Biochemist: The target is an organic solvent tolerance-like N-terminal domain-containing protein from Alphaproteobacteria, possibly a single domain of it.

Target sequence: MKTVSKFSLFFVGSVLSCAAWADGTLTAAHGGRMVEAAGHRLELVTMEDRVDLYLTDHGDQPVAAEKTKGKVTLLLTTGKVEIPLTPSGGNLLSGAGKAAGGKDVAAVVVVEGLNKPVIARLPAVPQGK

Starting nanobody, numbered sequentially along the chain: QVQLVESGGGLVQAGDSLRVSCAGSGFTSPPYFMGWFRQAPGKEREFVASIFPFGSTDYADSVRGRFTISRDNAESMMYLQMNSLKPEDTAVYYCAAGNLGGVDPSDPSDYDYWGQGTQVTVSS

Co-folded model of the target and the binder:
């Protein structure tokens, strides 16, 4: 099953999912927004009541999240929404919180517990998709 | 309105220790990094140390091993413990917070809020 979302339609070629990492294919496997920072690729998936953050290295290999902590700050026009992230298995950090509206705005992500902190800004999703 | 207020600066002798503090107020949410910068007479403001929400730190090479940054997120306080002070550490020390979208804690332009500074003078 492929997970394709409207947010990754420009990135549609990356829909071949987290399962595709075994063949070396670079993918935004979860329909999220992607950024590179500090030797890592980050994919942020915002949902109505949670956020997920997937970690891979520059070779798109999963990076274990089990010893990490993180935070996502959604930069809404009405203020900021902060959602703490904790390990949720494999290369995933997750956090519960009201993230509605956050998919359209910029986000700042902090991940600590790797060799050095990873901080990145994920750009807003372009309007009109 | 966000305010940062430094305190604890003063005149000390080389080899002494000094702790400066930064009290924050008016934040609607905790900053995603904070830092200390310093500006010596005739020089540009330079990075000293930064701290992240879960305690990760970074330091300029000139202070690494001598200075320690720490943070109390619940109280909106940040500290800089400065040990083994040298005359070249003489500067105005500024605290700063990144909270509106910047992501490089070593770049002063990525900080959104600044204190007024506290003078540290180290005599030989």
């Amino acid at each position: 099953m492929k997970t394709v979302s409207k947010f990754s339609l420009f990135f549609v070629g990356s829909v071949l999912s987290c399962a595709a990492w075994a063949d070396g294919t670079l993918t935004a496997a979860h329909g999220g927004r992607m950024v590179e920072a500090a030797g890592h690729r980050l994919e942020l998936v915002t949902m109505e009541d949670r956020v997920d953050l997937y970690l891979t290295d520059h070779g798109d290999q999963p990076v274990a999240a089990e010893k990490t902590k993180g935070k996502v700050t959604l930069l809404l026009t009405t203020g900021k929404v902060e959602i703490p992230l904790t390990p949720s298995g494999g290369n995933l950090l997750s956090g519960a919180g009201k993230a509605a509206g956050g998919k359209d705005v910029a986000a700042v992500v902090v991940v600590e517990g790797l060799n050095k902190p990873v901080i990145a800004r994920l750009p807003a999703v372009p309007q009109g998709k | 309105q966000v305010q940062l207020v430094e305190s604890g600066g003063g005149l000390v002798q080389a080899g002494d220790s000094l702790r400066v503090s930064c009290a924050g107020s008016g934040f609607t949410s905790p900053p995603y990094f904070m830092g200390w910068f310093r500006q010596a007479p005739g020089k540009e403001r330079e990075f000293v140390a930064s701290i992240f929400p879960f305690g990760s730190t970074d330091y300029a090479d000139s202070v690494r091993g001598r200075f320690t940054i720490s943070r109390d997120n619940a109280e909106s306080m940040m500290y800089l413990q400065m040990n083994s002070l040298k005359p070249e550490d003489t500067a105005v020390y500024y605290c700063a917070a990144g909270n509106l979208g910047g992501v490089d804690p070593s770049d002063p332009s990525d900080y959104d809020y600044w204190g007024q500074g506290t003078q540290v003078t180290v005599s030989s």

Structural biologist: All the structures and outcomes here are computed predictions, and none is a measurement.

Biochemist: What does V103→E do in the nanobody's CDR3?

Structural biologist: Predicted binding is much weaker. The valine rests against target I119, A120 and R121, whereas glutamate only grazes I119 and R121. Pairing with the arginine might seem attractive, but no salt bridge forms, and a charge probably suits this largely nonpolar contact poorly. Binder Y32 picks up hydrogen bonds, while binder N99 loses its backbone bond to target K80.

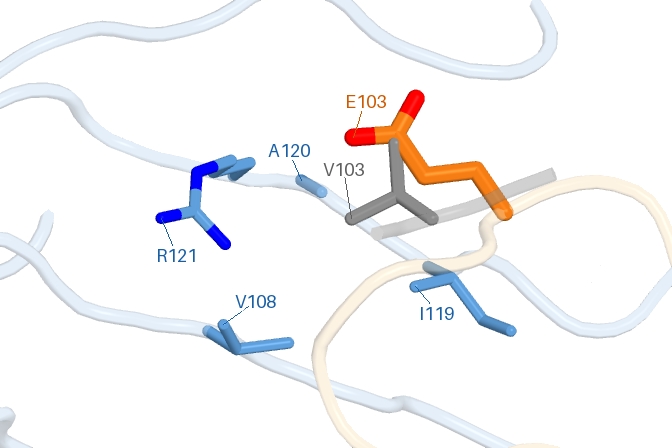
V103→E near target V108, I119, A120 and R121, with the old side chain gray, the new one orange and target residues blue. The close-ups each come from a single predicted structure, whose polar contacts are dashed; the text goes by what most predictions agree on, which may be fewer bonds.

Biochemist: And F52→V, in CDR2?

Structural biologist: The modelled interaction gets far weaker. Phenylalanine lies across target E112, P117 and I119, and valine keeps the first two but no longer reaches I119. Binder P53 and P105 move against target V110 and I119 respectively, yet this apparently cannot replace the broad surface of the ring.

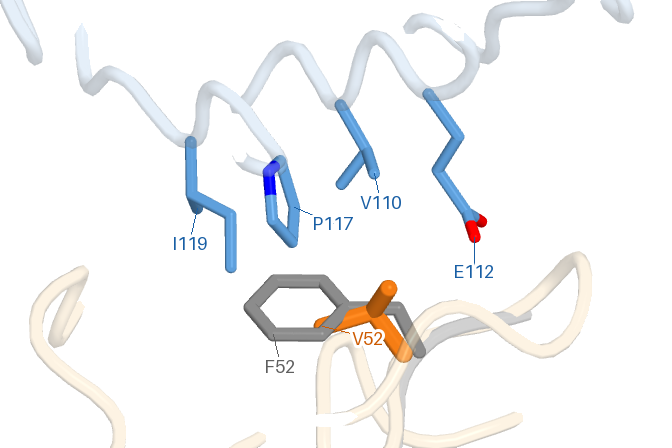
F52→V beside target V110, E112, P117 and I119.

Biochemist: What about N99→D in CDR3?

Structural biologist: It is predicted to improve binding, and this variant becomes the baseline. Asparagine hydrogen-bonds to target K80. Aspartate, almost the same shape but negatively charged, sits against that lysine and forms a salt bridge, the likely source of the gain. CDR1 also adds contacts: S29 hydrogen-bonds to target E82, the P30 backbone bonds to target K71, and Y32 meets target V110.

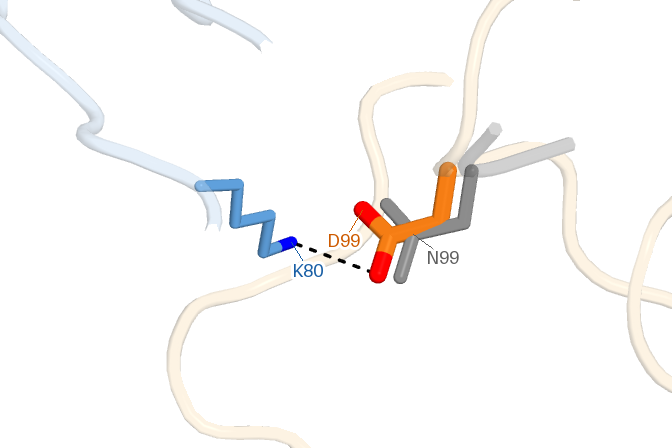
N99→D with target K80.

Biochemist: With D99 in place, how does T28→S in CDR1 fare?

Structural biologist: Predicted binding is essentially unchanged, so the baseline keeps threonine. Either residue only brushes target K80, which suggests that the methyl group removed by this substitution contributes little.

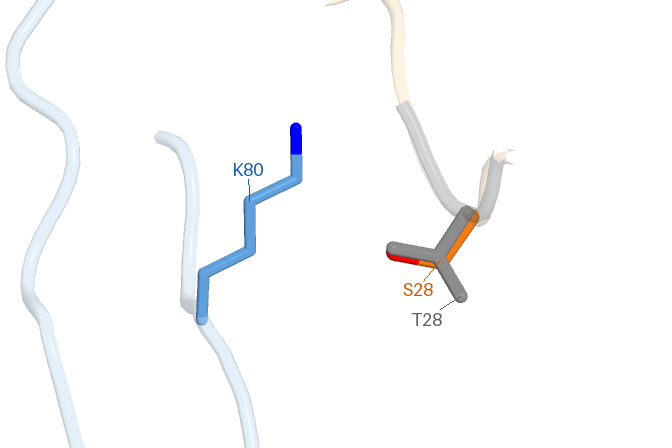
T28→S near target K80.

Biochemist: Suppose CDR1 loses a hydroxyl, with Y32→F?

Structural biologist: The modelled interaction stays about the same, and the substitution is not kept. Tyrosine contacts target T73, V108, V110 and I119, while phenylalanine retains only T73 and V108. Binder S29 loses its bond to target E82, and binder D99 trades packing against target K80 for a backbone hydrogen bond. The tyrosine hydroxyl seems dispensable.

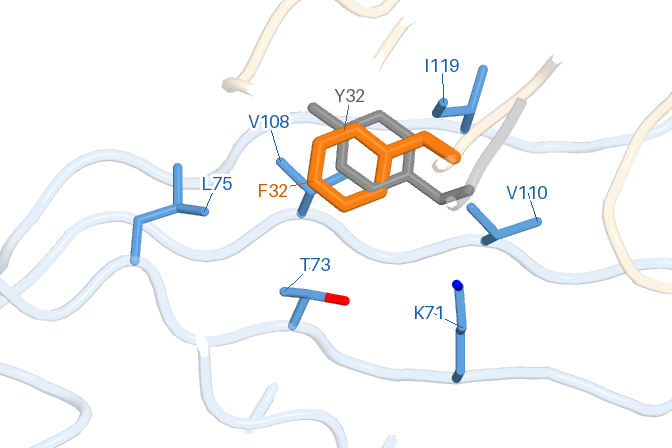
Y32→F among target K71, T73, L75, V108, V110 and I119.

Biochemist: What happens with G101→Y in CDR3?

Structural biologist: Predicted binding is weaker. Glycine lies at the edge of contact with target L75, V108 and R121, and tyrosine does settle against L75 and R121. However, the binder loses the S29 bond to target E82, along with the packing of Y32 against target V110 and of D99 against target K80, though D99 gains a backbone bond. Accommodating the ring may disturb more than it adds.

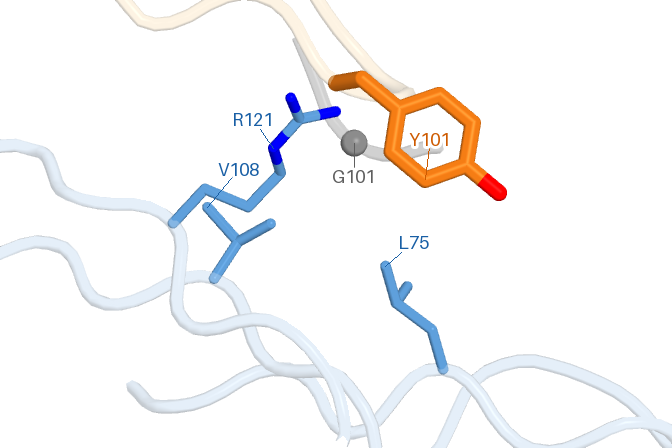
G101→Y near target L75, V108 and R121.

Biochemist: Back in CDR1, what does Y32→N give?

Structural biologist: The modelled interaction gets stronger, and N32 joins D99 in the baseline. Asparagine gives up the tyrosine's packing against target T73, V108 and I119, but stays against V110 and hydrogen-bonds to K71 and T73. Binder D99 loses some packing while keeping its salt bridge. Since phenylalanine makes no real difference here, I infer that a short, well-placed polar group serves this part of the target's strands better than a ring.

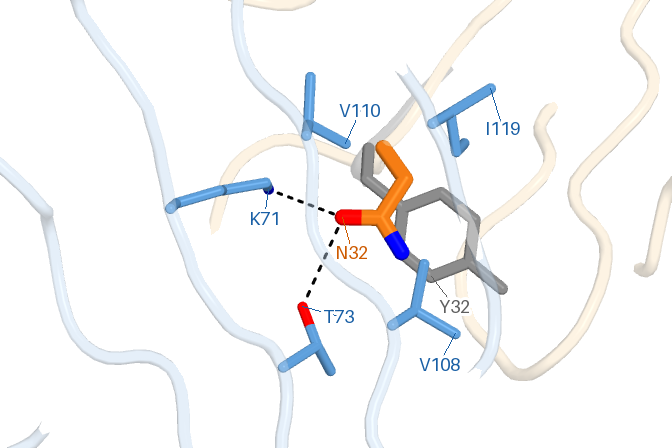
Y32→N among target K71, T73, V108, V110 and I119.

Biochemist: How about F54→D in CDR2?

Structural biologist: It is predicted to impair binding severely, and the complex has no reliable modelled arrangement. In the baseline, phenylalanine covers target K69, G70 and E112, and its backbone hydrogen-bonds to E112. I cannot assign contacts to the aspartate, but removing the ring and bringing a negative charge near E112 could both be costly, despite the nearby lysines.

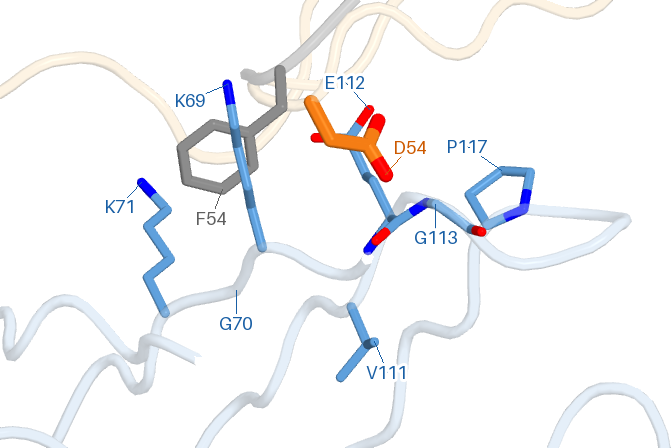
F54→D laid onto the earlier design's pose, near target K69, G70, K71, E112 and P117.

Biochemist: And a polar side chain two positions earlier, F52→N?

Structural biologist: Predicted binding is much weaker. Asparagine hydrogen-bonds to target E112 but abandons the packing against E112, P117 and I119. The backbones of binder F54, G55 and S56 all lose their bonds to E112, and new contacts from binder F54 and L100 do not compensate. Taken with the valine result, this suggests that position 52 needs a large hydrophobic side chain, which may also help seat the loop.

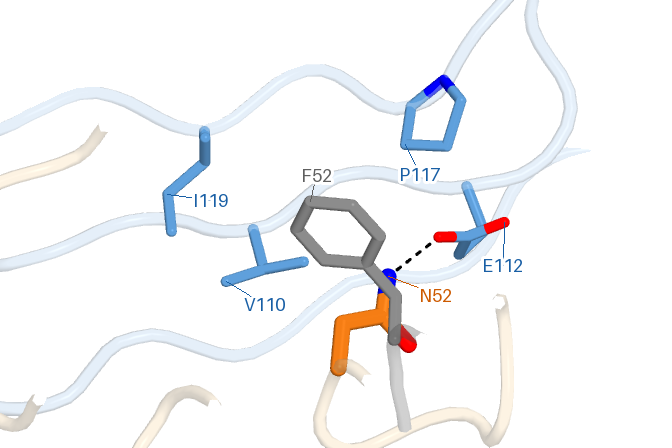
F52→N beside target V110, E112, P117 and I119.

Biochemist: What if position 54 stays hydrophobic, with F54→L?

Structural biologist: The modelled interaction gets weaker, though by less than with aspartate. Leucine preserves the backbone bond to target E112 and still contacts K69 and E112, but it misses G70. Binder N32 also loses its bond to target T73, while CDR3 makes new contacts with target R121 and V108. A flat ring may fit over the glycine better than a branched chain does.

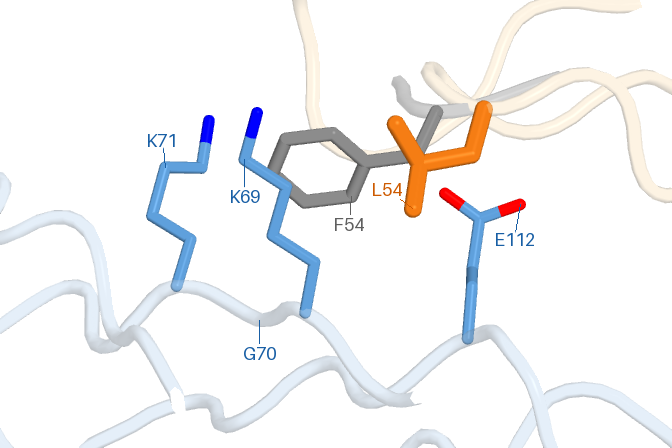
F54→L beside target K69, G70, K71 and E112.

Biochemist: What comes of P30→F in CDR1?

Structural biologist: Predicted binding holds about level, so proline stays. Both residues hydrogen-bond to target K71 through the backbone, which needs no particular side chain. Binder T28 gains a bond to target E82, and binder V103 reaches target V108, without an evident benefit.

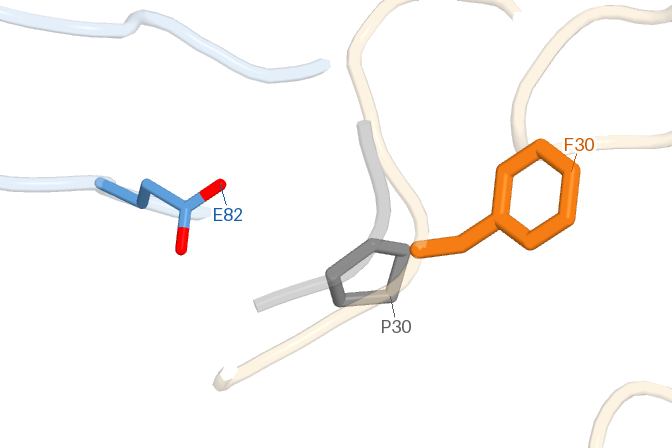
P30→F near target E82.

Biochemist: And F33→V, in the same loop?

Structural biologist: That is predicted to impair binding greatly. Phenylalanine presses against target I119, which the shorter valine scarcely reaches. Binder N32 loses its bond to target T73 and binder V103 comes away from target R121, although binder L100 gains contacts with target L75 and R121. The ring has only a small footprint on the target, so it may also support the neighboring loops.

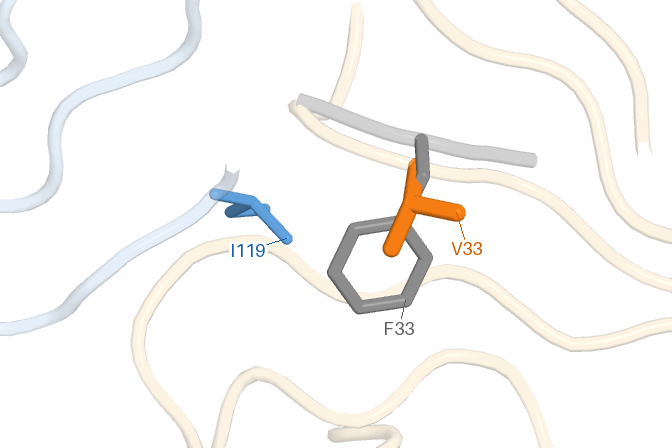
F33→V beside target I119.

Biochemist: What is the effect of D99→G?

Structural biologist: Predicted binding is weaker. The salt bridge to target K80 disappears, and glycine makes only a glancing contact with target V108. Binder L100 moves against K80 but offers no charge to pair with it. Aspartate does better than both asparagine and glycine, which supports the idea that the charge matters, although glycine may loosen the loop too.

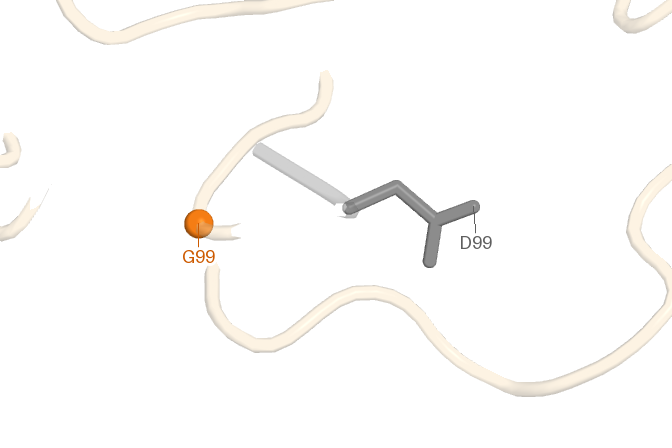
D99→G with the old binder laid onto the new pose, where no target residue is close enough to be drawn.

Biochemist: How does P30→I compare with the baseline?

Structural biologist: The modelled interaction is much the same, and proline again stays. The backbone bond to target K71 persists, and binder V103 adds a contact with target V108. Proline, phenylalanine and isoleucine all fare alike, consistent with a position that works through its main chain.

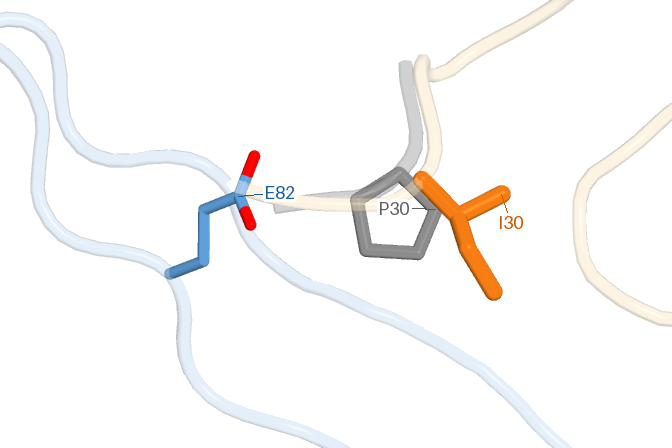
P30→I near target E82.

Biochemist: What about a larger hydrophobic residue in CDR3, V103→F?

Structural biologist: Predicted binding is far weaker. Phenylalanine contacts target I119, A120 and R121 just as valine does, and binder L100 even gains packing against target L75, so the contacts do not explain the drop. With glutamate also faring badly, my guess is that this spot favors a compact nonpolar side chain.

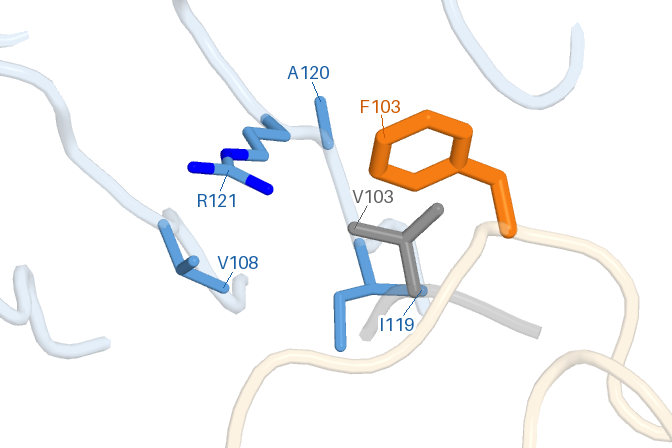
V103→F near target V108, I119, A120 and R121.

Biochemist: And F54→M in CDR2?

Structural biologist: The modelled interaction gets weaker. Methionine keeps the contacts with target K69, G70 and E112, as well as the backbone bond, so no missing partner accounts for it. Leucine's loss of G70 is therefore unlikely to be the whole story. Across aspartate, leucine and methionine, the common loss is a rigid, flat ring, which probably matches this surface best.

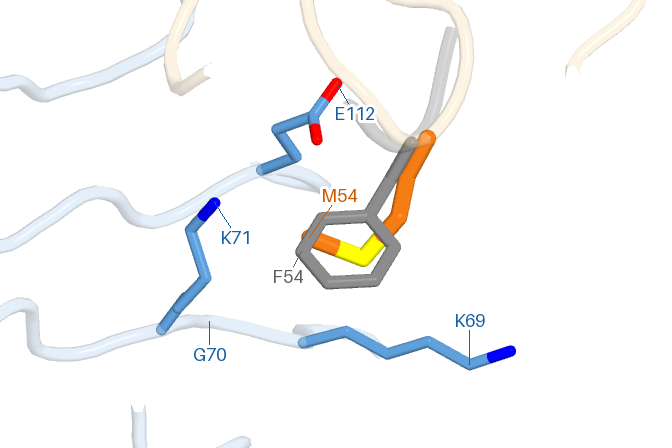
F54→M beside target K69, G70, K71 and E112.

Biochemist: What does G102→D do in CDR3?

Structural biologist: It is predicted to impair binding sharply. Glycine skims target V108 and I119, whereas aspartate finds no lasting partner, not even the nearby R121. Binder L100 and P105 gain contacts with target L75 and I119 respectively, hinting at a shifted loop. A charge may be unwelcome beside this hydrophobic patch, or the loop may need glycine's flexibility.

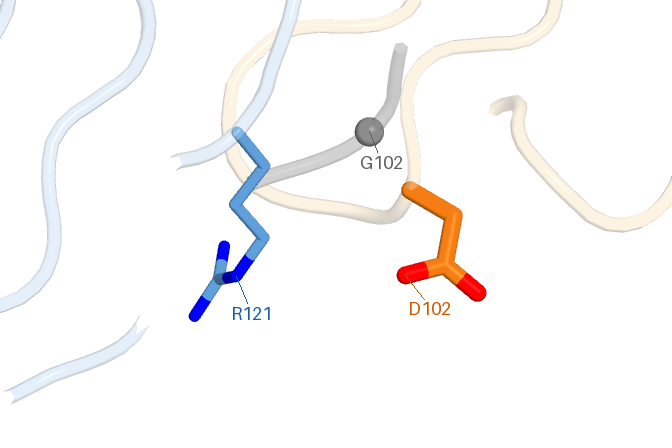
G102→D near target R121.

Biochemist: And P53→K in CDR2?

Structural biologist: Predicted binding is much weaker. Proline lightly touches target K71, V110 and E112. Lysine gains a backbone bond to E112, but it lies against K71, bringing like charges together. Binder N32 loses its bond to target T73 and binder V103 its contact with target R121, while binder L100 moves onto target T73 and V108. Repulsion is a plausible cause, perhaps compounded by losing proline's rigidity.

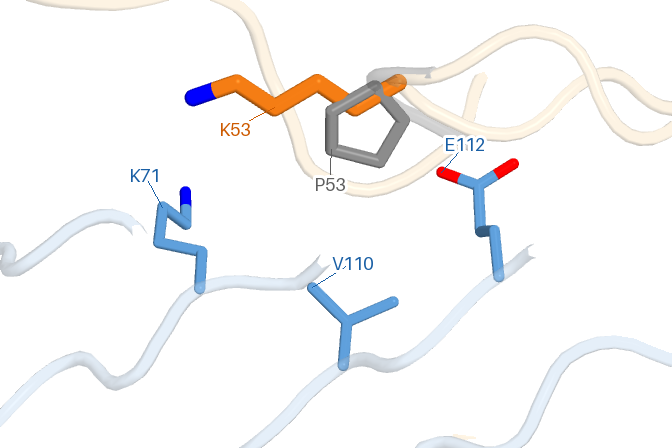
P53→K beside target K71, V110 and E112.

Biochemist: Which design comes out best overall?

Structural biologist: The one carrying Y32→N/N99→D. Its predicted binding is much stronger than that of the starting nanobody, and its interface is modelled with confidence.

Final sequence: QVQLVESGGGLVQAGDSLRVSCAGSGFTSPPNFMGWFRQAPGKEREFVASIFPFGSTDYADSVRGRFTISRDNAESMMYLQMNSLKPEDTAVYYCAAGDLGGVDPSDPSDYDYWGQGTQVTVSS

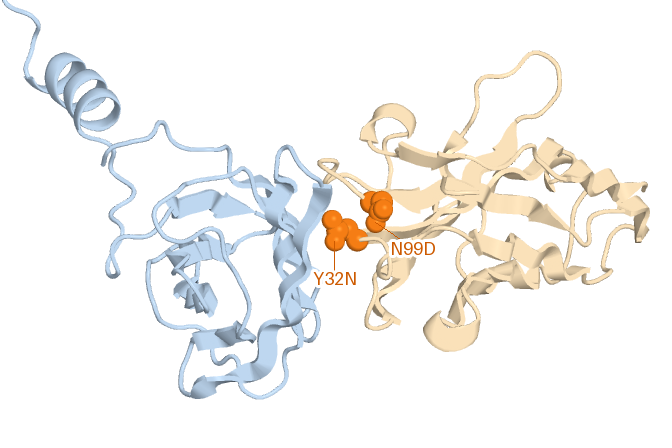
The whole final complex, with the target pale blue, the binder pale orange and the side chains that differ from the start as orange spheres.

Biochemist: So what does this target want from a binder?

Structural biologist: The predictions favor hydrophobic packing on its strands, flanked by well-placed polar partners. On the binder, that means aromatic rings at F33 against target I119, at F52 across target E112, P117 and I119, and at F54 over target K69, G70 and E112. Compact V103 suits target I119, A120 and R121. The backbone of binder residues 54 to 56, together with the S56 side chain, hydrogen-bonds to target E112.

The polar preferences are an acidic residue at binder position 99 for target K80, and a short amide at position 32 for target K71 and T73. Binder S29 adds hydrogen bonds to target K80 and E82, while positions 28 and 30 tolerate the substitutions tried.

The predictions disfavor replacing the rings at binder positions 33, 52 and 54 with smaller or more flexible side chains, adding bulk at 101 or 103, placing acids at 54, 102 or 103, and putting a positive charge at 53 beside target K71. A nearby opposite charge or an extra contact is not enough in these models, particularly when it comes at the expense of the existing fit.